Client: The target is the NTF2-related export protein from Macrostomum lignano: MSSDNNKPLDQARCDAAAVRFCTMYYKRMSDTRQNLTPLYADQAVLAWNGHRHSGKQEIGQFYAQLPNCIAQPYSVSAQLLDGDIFPPNSLLATCHGQVKFLRCEDRRHKLFSQAFVLSRQSDGTFVILSDTFRTSEP

The starting binder is a nanobody, numbered sequentially along its chain: QVQLQESGGGLVQPGGSLRLSCAASGDISRIYAMGWYRQSPGKQRELVATILSNGIALHVYSVKGRFTISRENAKNAWYLQMNSLKPEDTGVYYCHADIRRDGESWGQGTQVTVSS

The two are predicted to dock like this:
Amino acid sequence: MSSDNNKPLDQARCDAAAVRFCTMYYKRMSDTRQNLTPLYADQAVLAWNGHRHSGKQEIGQFYAQLPNCIAQPYSVSAQLLDGDIFPPNSLLATCHGQVKFLRCEDRRHKLFSQAFVLSRQSDGTFVILSDTFRTSEP
Amino acid sequence: QVQLQESGGGLVQPGGSLRLSCAASGDISRIYAMGWYRQSPGKQRELVATILSNGIALHVYSVKGRFTISRENAKNAWYLQMNSLKPEDTGVYYCHADIRRDGESWGQGTQVTVSS
Repeated sequence: MSSDNNKPLDQARCDAAAVRFCTMYYKRMSDTRQNLTPLYADQAVLAWNGHRHSGKQEIGQFYAQLPNCIAQPYSVSAQLLDGDIFPPNSLLATCHGQVKFLRCEDRRHKLFSQAFVLSRQSDGTFVILSDTFRTSEP
Repeated sequence: QVQLQESGGGLVQPGGSLRLSCAASGDISRIYAMGWYRQSPGKQRELVATILSNGIALHVYSVKGRFTISRENAKNAWYLQMNSLKPEDTGVYYCHADIRRDGESWGQGTQVTVSS
């Protein structure tokens, strides 16, 4: 095991983790949608355009029904979260970019914003505790 | 497969500049994103910047305004322009390709040392 998995998350590592996580997340969203479900904690909540999906199983079912898309982030920011309120090594990652749904009548891309509450697990990977996604017109 | 070769590292004074280059060969059409990672002494390898296949660049906050990742499609080359270098930027810098579906590739690394 890497000794770095035992060190508290600091802001610099928080920034790097957020960019890595979001790059990987939107790659999976676009290419291997089924691989999104394992990223969610069992009790995670997704709010998708105001519609709530509770728990890993329900979130996975939602993504399985979502049309194929190409999602590309163009900004990512991160903030280390207070360990007295959130699990240790938690961060808020905020992303926005563009998404195009391939089977929809409106084939123009939309803007999106997404906020993740992430927590680092003992193996160094991050799990999603909370997720809010909204689209808007460019 | 995608093969990556870095160049451009070296010794530089604080406040100086370097440009790192990463040449890619092989099946480059499948590259989703190219990234630069650095490994500072005693630390794990950490992402510094990434550029997506559509040209969008993402930089970690500590290097915003100082580092710029870019690409030159005609040469299958990617760059990290590093300005206003600080001693904490010292480390081995690796080029990384994130390949569509589930692949990745790493270069061998190039040393950057920022010292008086």

Consultant: Every structure and binding call here comes from prediction, not measurement.

Client: Can N54S, in the binder's CDR2, be regarded as beneficial for engaging the target?

Consultant: Yes, it is predicted to be highly beneficial. Asn54 hydrogen-bonds to the target's Gln72, on a strand, and also presses against it. Serine keeps the hydrogen bond without that extra contact, so a smaller polar group may fit more comfortably. This mutant becomes the parent sequence.

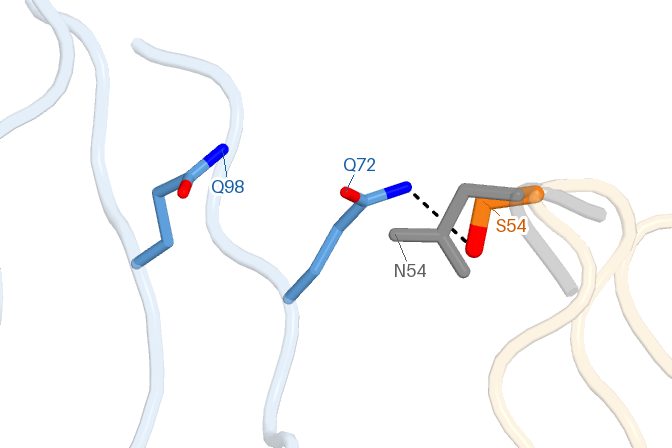
N54S near the target's Gln72 and Gln98, with the old side chain gray, the new one orange and target residues blue. Each close-up shows one of several predicted models, with close polar atoms joined by dashes; the text goes by what most predictions agree on, which may be fewer bonds.

Client: In which direction does Y32Q, in CDR1, shift affinity?

Consultant: Downward; predicted affinity drops sharply. Tyr32 lies against Thr23 and Lys27 on a target helix. With glutamine, no reliable binding arrangement emerges. A flexible amide is probably a poor substitute for a flat ring that can cover threonine's methyl group and lysine's hydrocarbon stem.

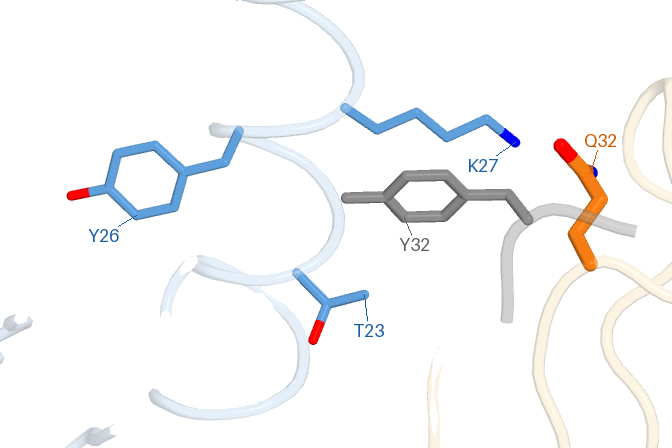
Y32Q with the target's Thr23, Tyr26 and Lys27.

Client: Will L58I, in CDR2, let the binder engage more strongly?

Consultant: No, far less strongly, by prediction. Leu58 spans the target's helix and strand, touching Val19 on one and Ser75 and Val76 on the other. Isoleucine retains only Val19. It is equally hydrophobic, but branches nearer the backbone, which seems to leave the strand out of reach.

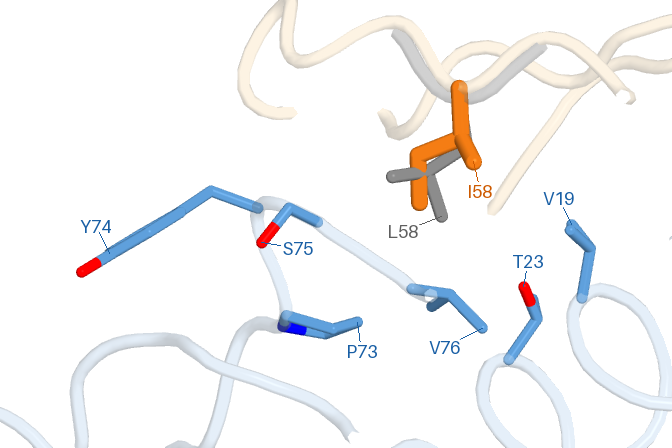
L58I with the target's Val19, Thr23 and Pro73 through Val76.

Client: Where does the CDR2 mutant L52D land relative to the parent sequence?

Consultant: Far below it in predicted binding. Leu52 rests on the target's Pro73, a natural pairing of nonpolar surfaces. The aspartate mutant cannot be placed with confidence, plausibly because a charge against a proline ring gives up water and gains no partner.

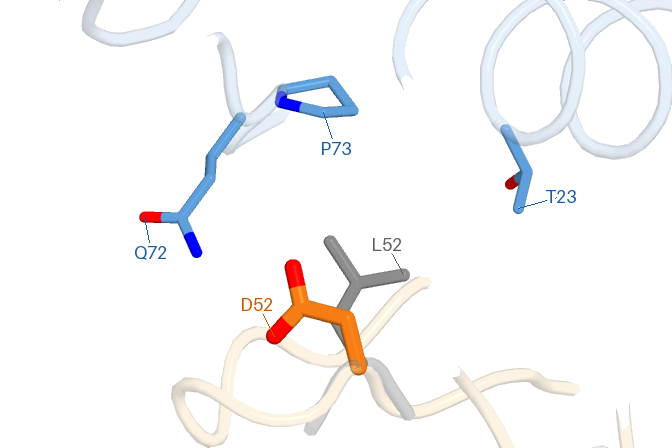
L52D laid onto the earlier design's pose, with the target's Thr23, Gln72 and Pro73.

Client: Does Y32V weaken or strengthen binding?

Consultant: It greatly weakens predicted binding. Where tyrosine covers the target's Thr23 and Lys27, valine leaves the complex without a dependable model. Nonpolar character alone is apparently insufficient, and valine may be too short to span that stretch of helix.

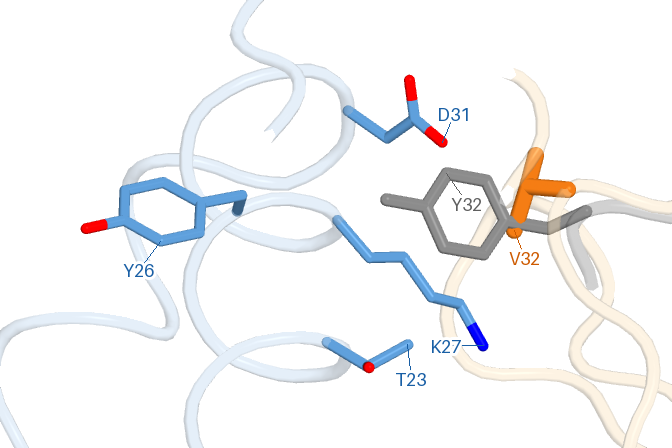
Y32V with the target's Thr23, Tyr26, Lys27 and Asp31.

Client: Is A33V, next door in CDR1, a beneficial swap?

Consultant: No, it is predicted to be very detrimental. Ala33 only grazes the target's Thr23, and with valine the binder finds no convincing placement. A light contact need not mean spare room: the added methyl groups may crowd the interface or disturb the binder's own loop.

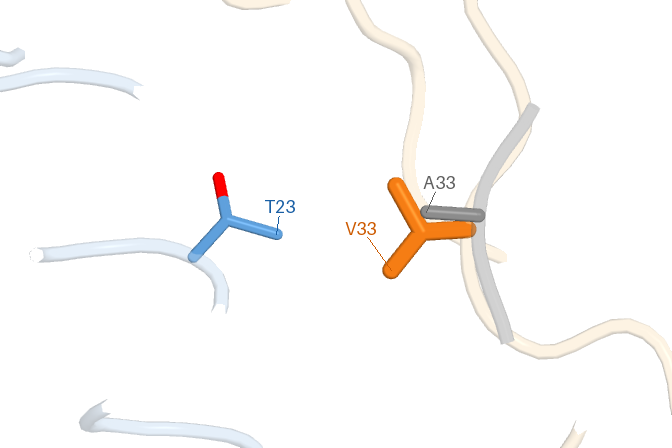
A33V beside the target's Thr23.

Client: Which way does R101F, in CDR3, move affinity?

Consultant: Steeply downward, the prediction says. Arg101 hydrogen-bonds to the backbone of the target's Asp31. Phenylalanine touches Asp31 and bonds to it through its own backbone, while the binder's Tyr61, Arg100 and Asp102 gain contacts with the target's Asp15, Asp31 and Asn35, respectively.

However, the binder's Tyr37 and Glu46 lose the target's Arg20, and its Ile56 loses Gln72. That suggests the whole binder shifts unfavorably. Arginine probably also suits this acidic neighborhood better than a nonpolar ring.

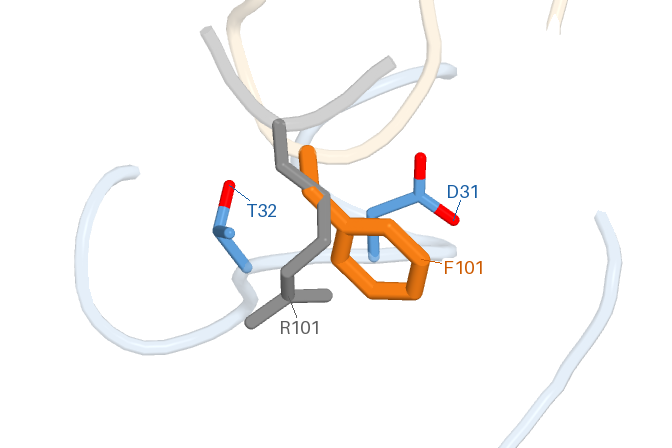
R101F with the target's Asp31 and Thr32.

Client: Will I56S, in CDR2, give a firmer hold on the target?

Consultant: No, the predicted hold is weaker. Ile56 lies across the target's Gln72 and Tyr74, whereas serine reaches only Tyr74. In the binder's framework, Gln44 gains a backbone hydrogen bond to the target's Asp4, and Glu46 loses its salt bridge to Arg20. The small, polar serine likely covers too little of the strand.

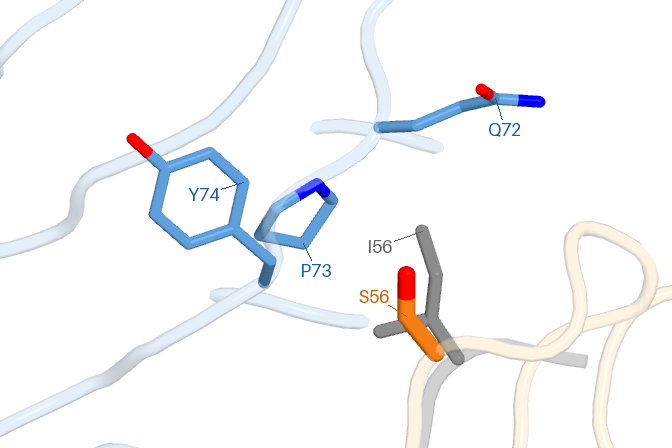
I56S with the target's Gln72, Pro73 and Tyr74.

Client: How does L58Y compare with the parent sequence?

Consultant: It lands far below in predicted binding. Leucine nestles among the target's Val19, Ser75 and Val76, but the tyrosine mutant has no trustworthy docked structure. A long, rigid ring may be too much for the space between helix and strand.

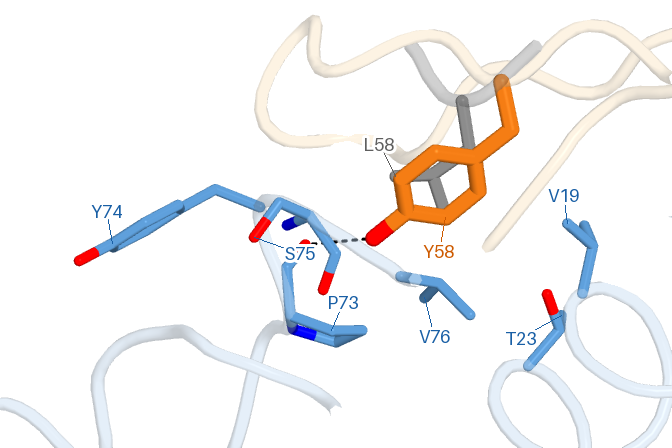
L58Y with the target's Val19, Thr23 and Pro73 through Val76.

Client: Does D98T, in CDR3, strengthen binding or weaken it?

Consultant: Modelled binding weakens considerably. Asp98 forms a salt bridge with the target's Lys27. Threonine still touches the lysine but cannot pair with its charge. The binder's Ile99 also loses its backbone hydrogen bond to Lys27, and its Ile56 slips off the target's Gln72. The negative charge seems to help anchor CDR3.

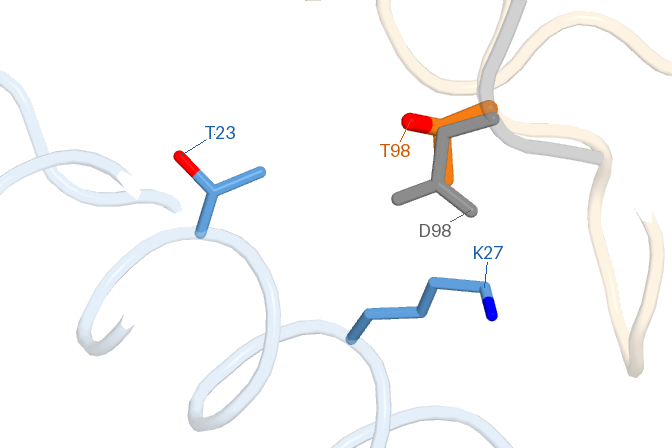
D98T with the target's Thr23 and Lys27.

Client: Can Y32W be counted as beneficial?

Consultant: No, it is expected to be strongly detrimental. Tryptophan keeps the target's Lys27 but trades Thr23 for Ser30, farther along the chain. The binder's Tyr61, Arg101 and Asp102 pick up contacts with the target's Asp15, Asp31 and Asn35, while the Glu46 bridge to Arg20 and the Ile56 contact with Gln72 disappear. The larger ring appears to nudge the binder out of position, and the new contacts do not compensate.

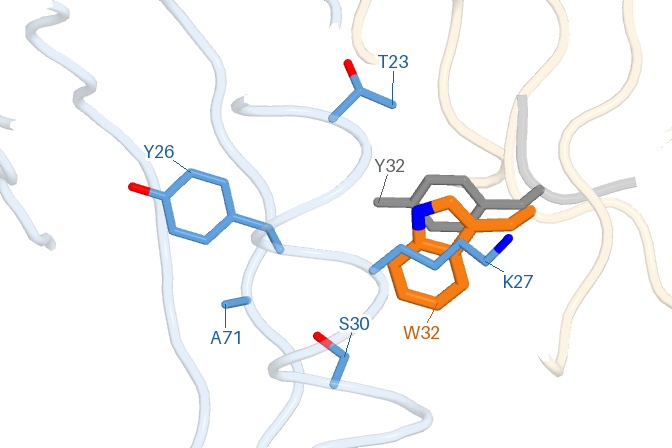
Y32W with the target's Thr23, Tyr26, Lys27, Ser30 and Ala71.

Client: What direction do you predict for affinity with Y32F?

Consultant: Downward, by a wide margin. Phenylalanine touches the target's Thr23 and Lys27 just as tyrosine does, though the binder's Glu46 loses its bridge to the target's Arg20. The local contacts do not explain so large a drop. Tyrosine's hydroxyl seems to matter, although it has no evident hydrogen-bond partner on the target.

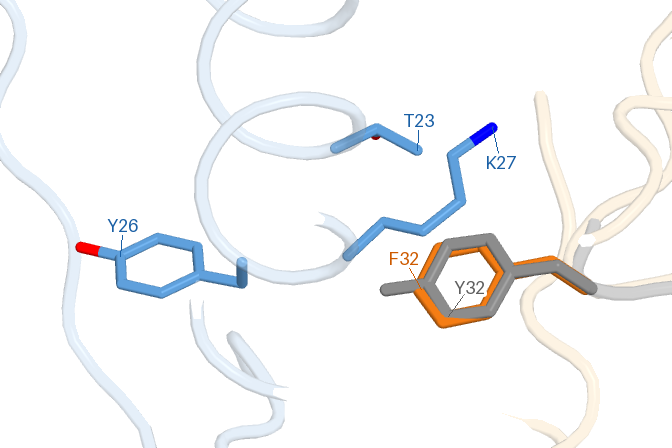
Y32F with the target's Thr23, Tyr26 and Lys27.

Client: Will I56F let the binder engage more strongly?

Consultant: No, about as strongly, according to the prediction. Phenylalanine keeps the target's Gln72 and Tyr74 and adds Pro73 and Gln98. The binder's Ser54 also settles against Gln72, while its Glu46 loses the Arg20 bridge. The gains and the loss may cancel. There is room for a ring here, but no clear advantage, so the parent sequence keeps isoleucine.

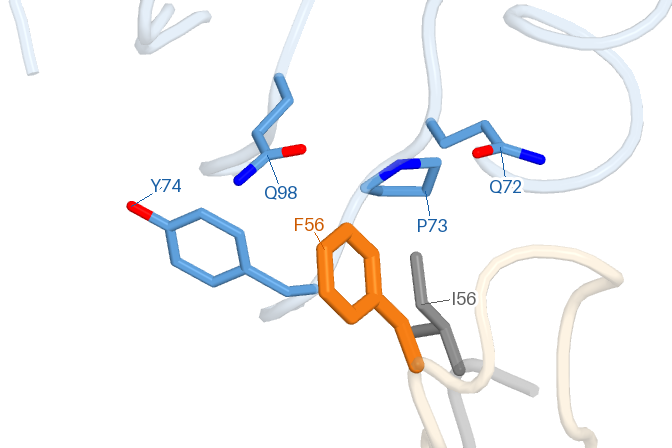
I56F with the target's Gln72, Pro73, Tyr74 and Gln98.

Client: Where does I56V land against the parent sequence?

Consultant: Below it in predicted binding. Valine, a carbon shorter than isoleucine, keeps the target's Tyr74 but misses Gln72, and added contact between the binder's Ser54 and Gln72 does not make up for it. Since serine and valine both fall short while phenylalanine holds level, reaching Gln72 looks like the requirement at position 56.

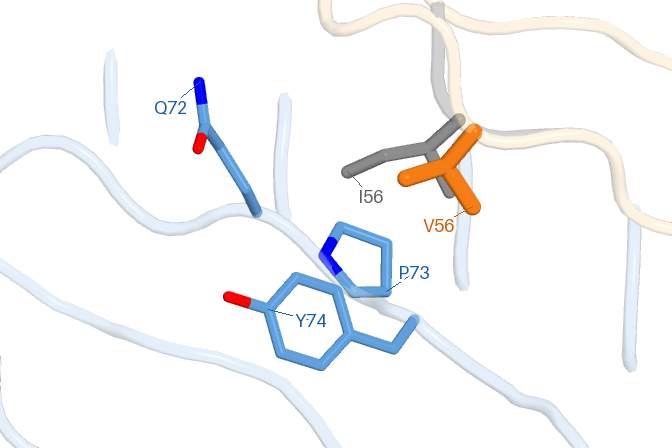
I56V with the target's Gln72, Pro73 and Tyr74.

Client: Does T50V, in CDR2, weaken or strengthen binding?

Consultant: It strengthens predicted binding. Threonine and valine both just brush the target's Val19 and Thr23, so the contacts offer no explanation. The swap replaces a hydroxyl with a methyl while keeping nearly the same shape, which may better suit the fairly nonpolar surroundings. It joins N54S in the parent sequence.

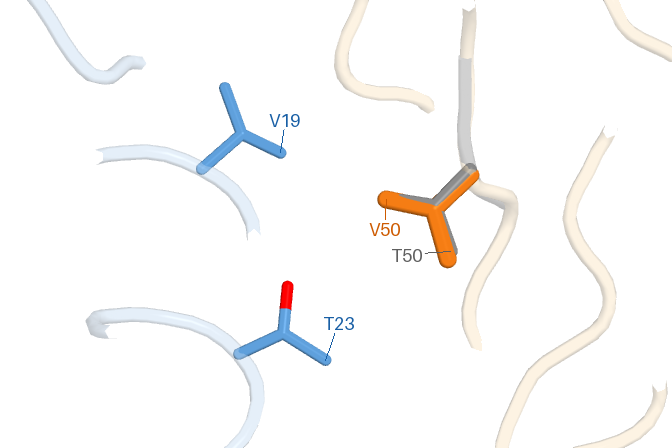
T50V with the target's Val19 and Thr23.

Client: Can D98R be regarded as beneficial?

Consultant: No, the prediction is that it is severely detrimental. Asp98 pairs with the target's Lys27, and arginine yields no credible bound arrangement. It would bring a bulky positive group toward a positive lysine. Together with the threonine mutant, this points to a need for negative charge here.

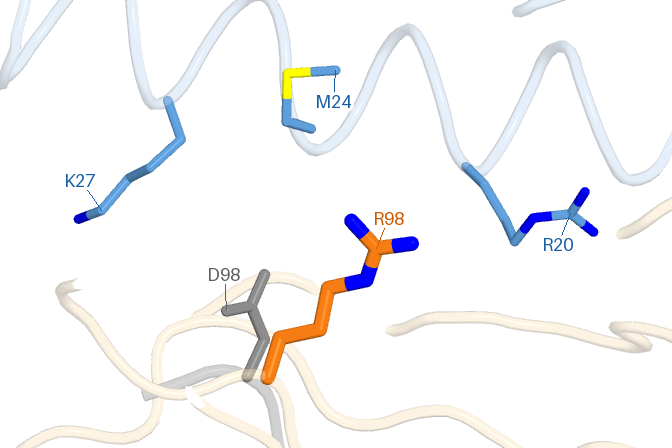
D98R with the target's Arg20, Met24 and Lys27.

Client: In which direction does L58M shift affinity?

Consultant: Downward; expected affinity falls a long way. In the current parent sequence, Leu58 touches the target's Val19, Tyr74, Ser75 and Val76. Methionine keeps all but Tyr74, and the binder's Ser54 and Ile56 both lose hold of the target's Gln72. An unbranched, flexible side chain may seat CDR2 less well along the strand. As with isoleucine and tyrosine, shape seems decisive.

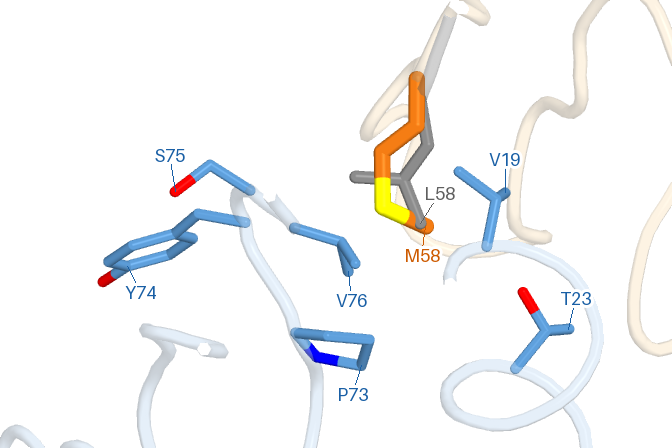
L58M with the target's Val19, Thr23 and Pro73 through Val76.

Client: Which design comes out best overall?

Consultant: The one carrying N54S and T50V, which has a confidently modelled interface and is predicted to bind far better than the start: QVQLQESGGGLVQPGGSLRLSCAASGDISRIYAMGWYRQSPGKQRELVAVILSSGIALHVYSVKGRFTISRENAKNAWYLQMNSLKPEDTGVYYCHADIRRDGESWGQGTQVTVSS

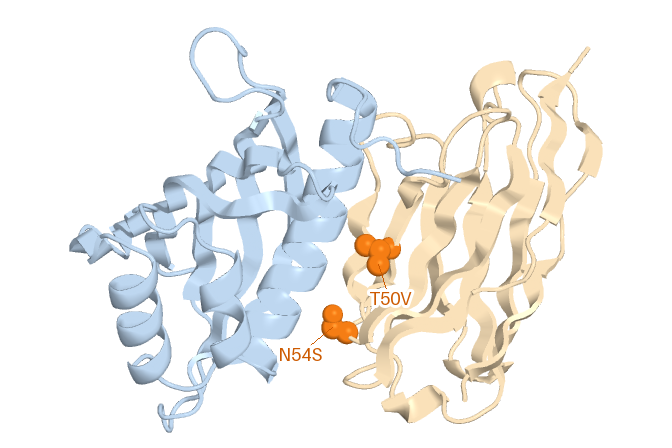
The final complex, with the target pale blue, the binder pale orange and the side chains that differ from the start as orange spheres.

Client: What does this target want from a binder?

Consultant: The predictions favor a close fit across its helix and the neighboring strand. Along the strand, they favor a small hydrogen-bonding serine at binder position 54 for Gln72, nonpolar leucine at 52 over Pro73, and a side chain at 56 long enough to cover Gln72 and Tyr74, such as isoleucine or phenylalanine. Leucine at 58 links that strand to the target's Val19, with valine preferred over threonine nearby at binder position 50.

Against the helix, they favor tyrosine at binder position 32 beside Lys27, a small alanine at 33, and complementary charge: Asp98 for the target's Lys27, and Arg101 near its Asp31. The final model also pairs the binder's Arg100 with Asp31 and Glu46 with Arg20. Framework residues Tyr37, Leu47 and Val60 cover the target's Arg20, Val19, Asp15 and Ala16, and Gln44 meets its Ser3 and Asp4, though no swap tests these framework positions or Arg100.

The predictions argue against charge at binder position 52, extra bulk at 33, shorter side chains at 56, a nonpolar ring at 101, and removing or reversing the charge at 98. At 32 and 58, even close chemical relatives fare badly, so keeping tyrosine and leucine is the favored choice.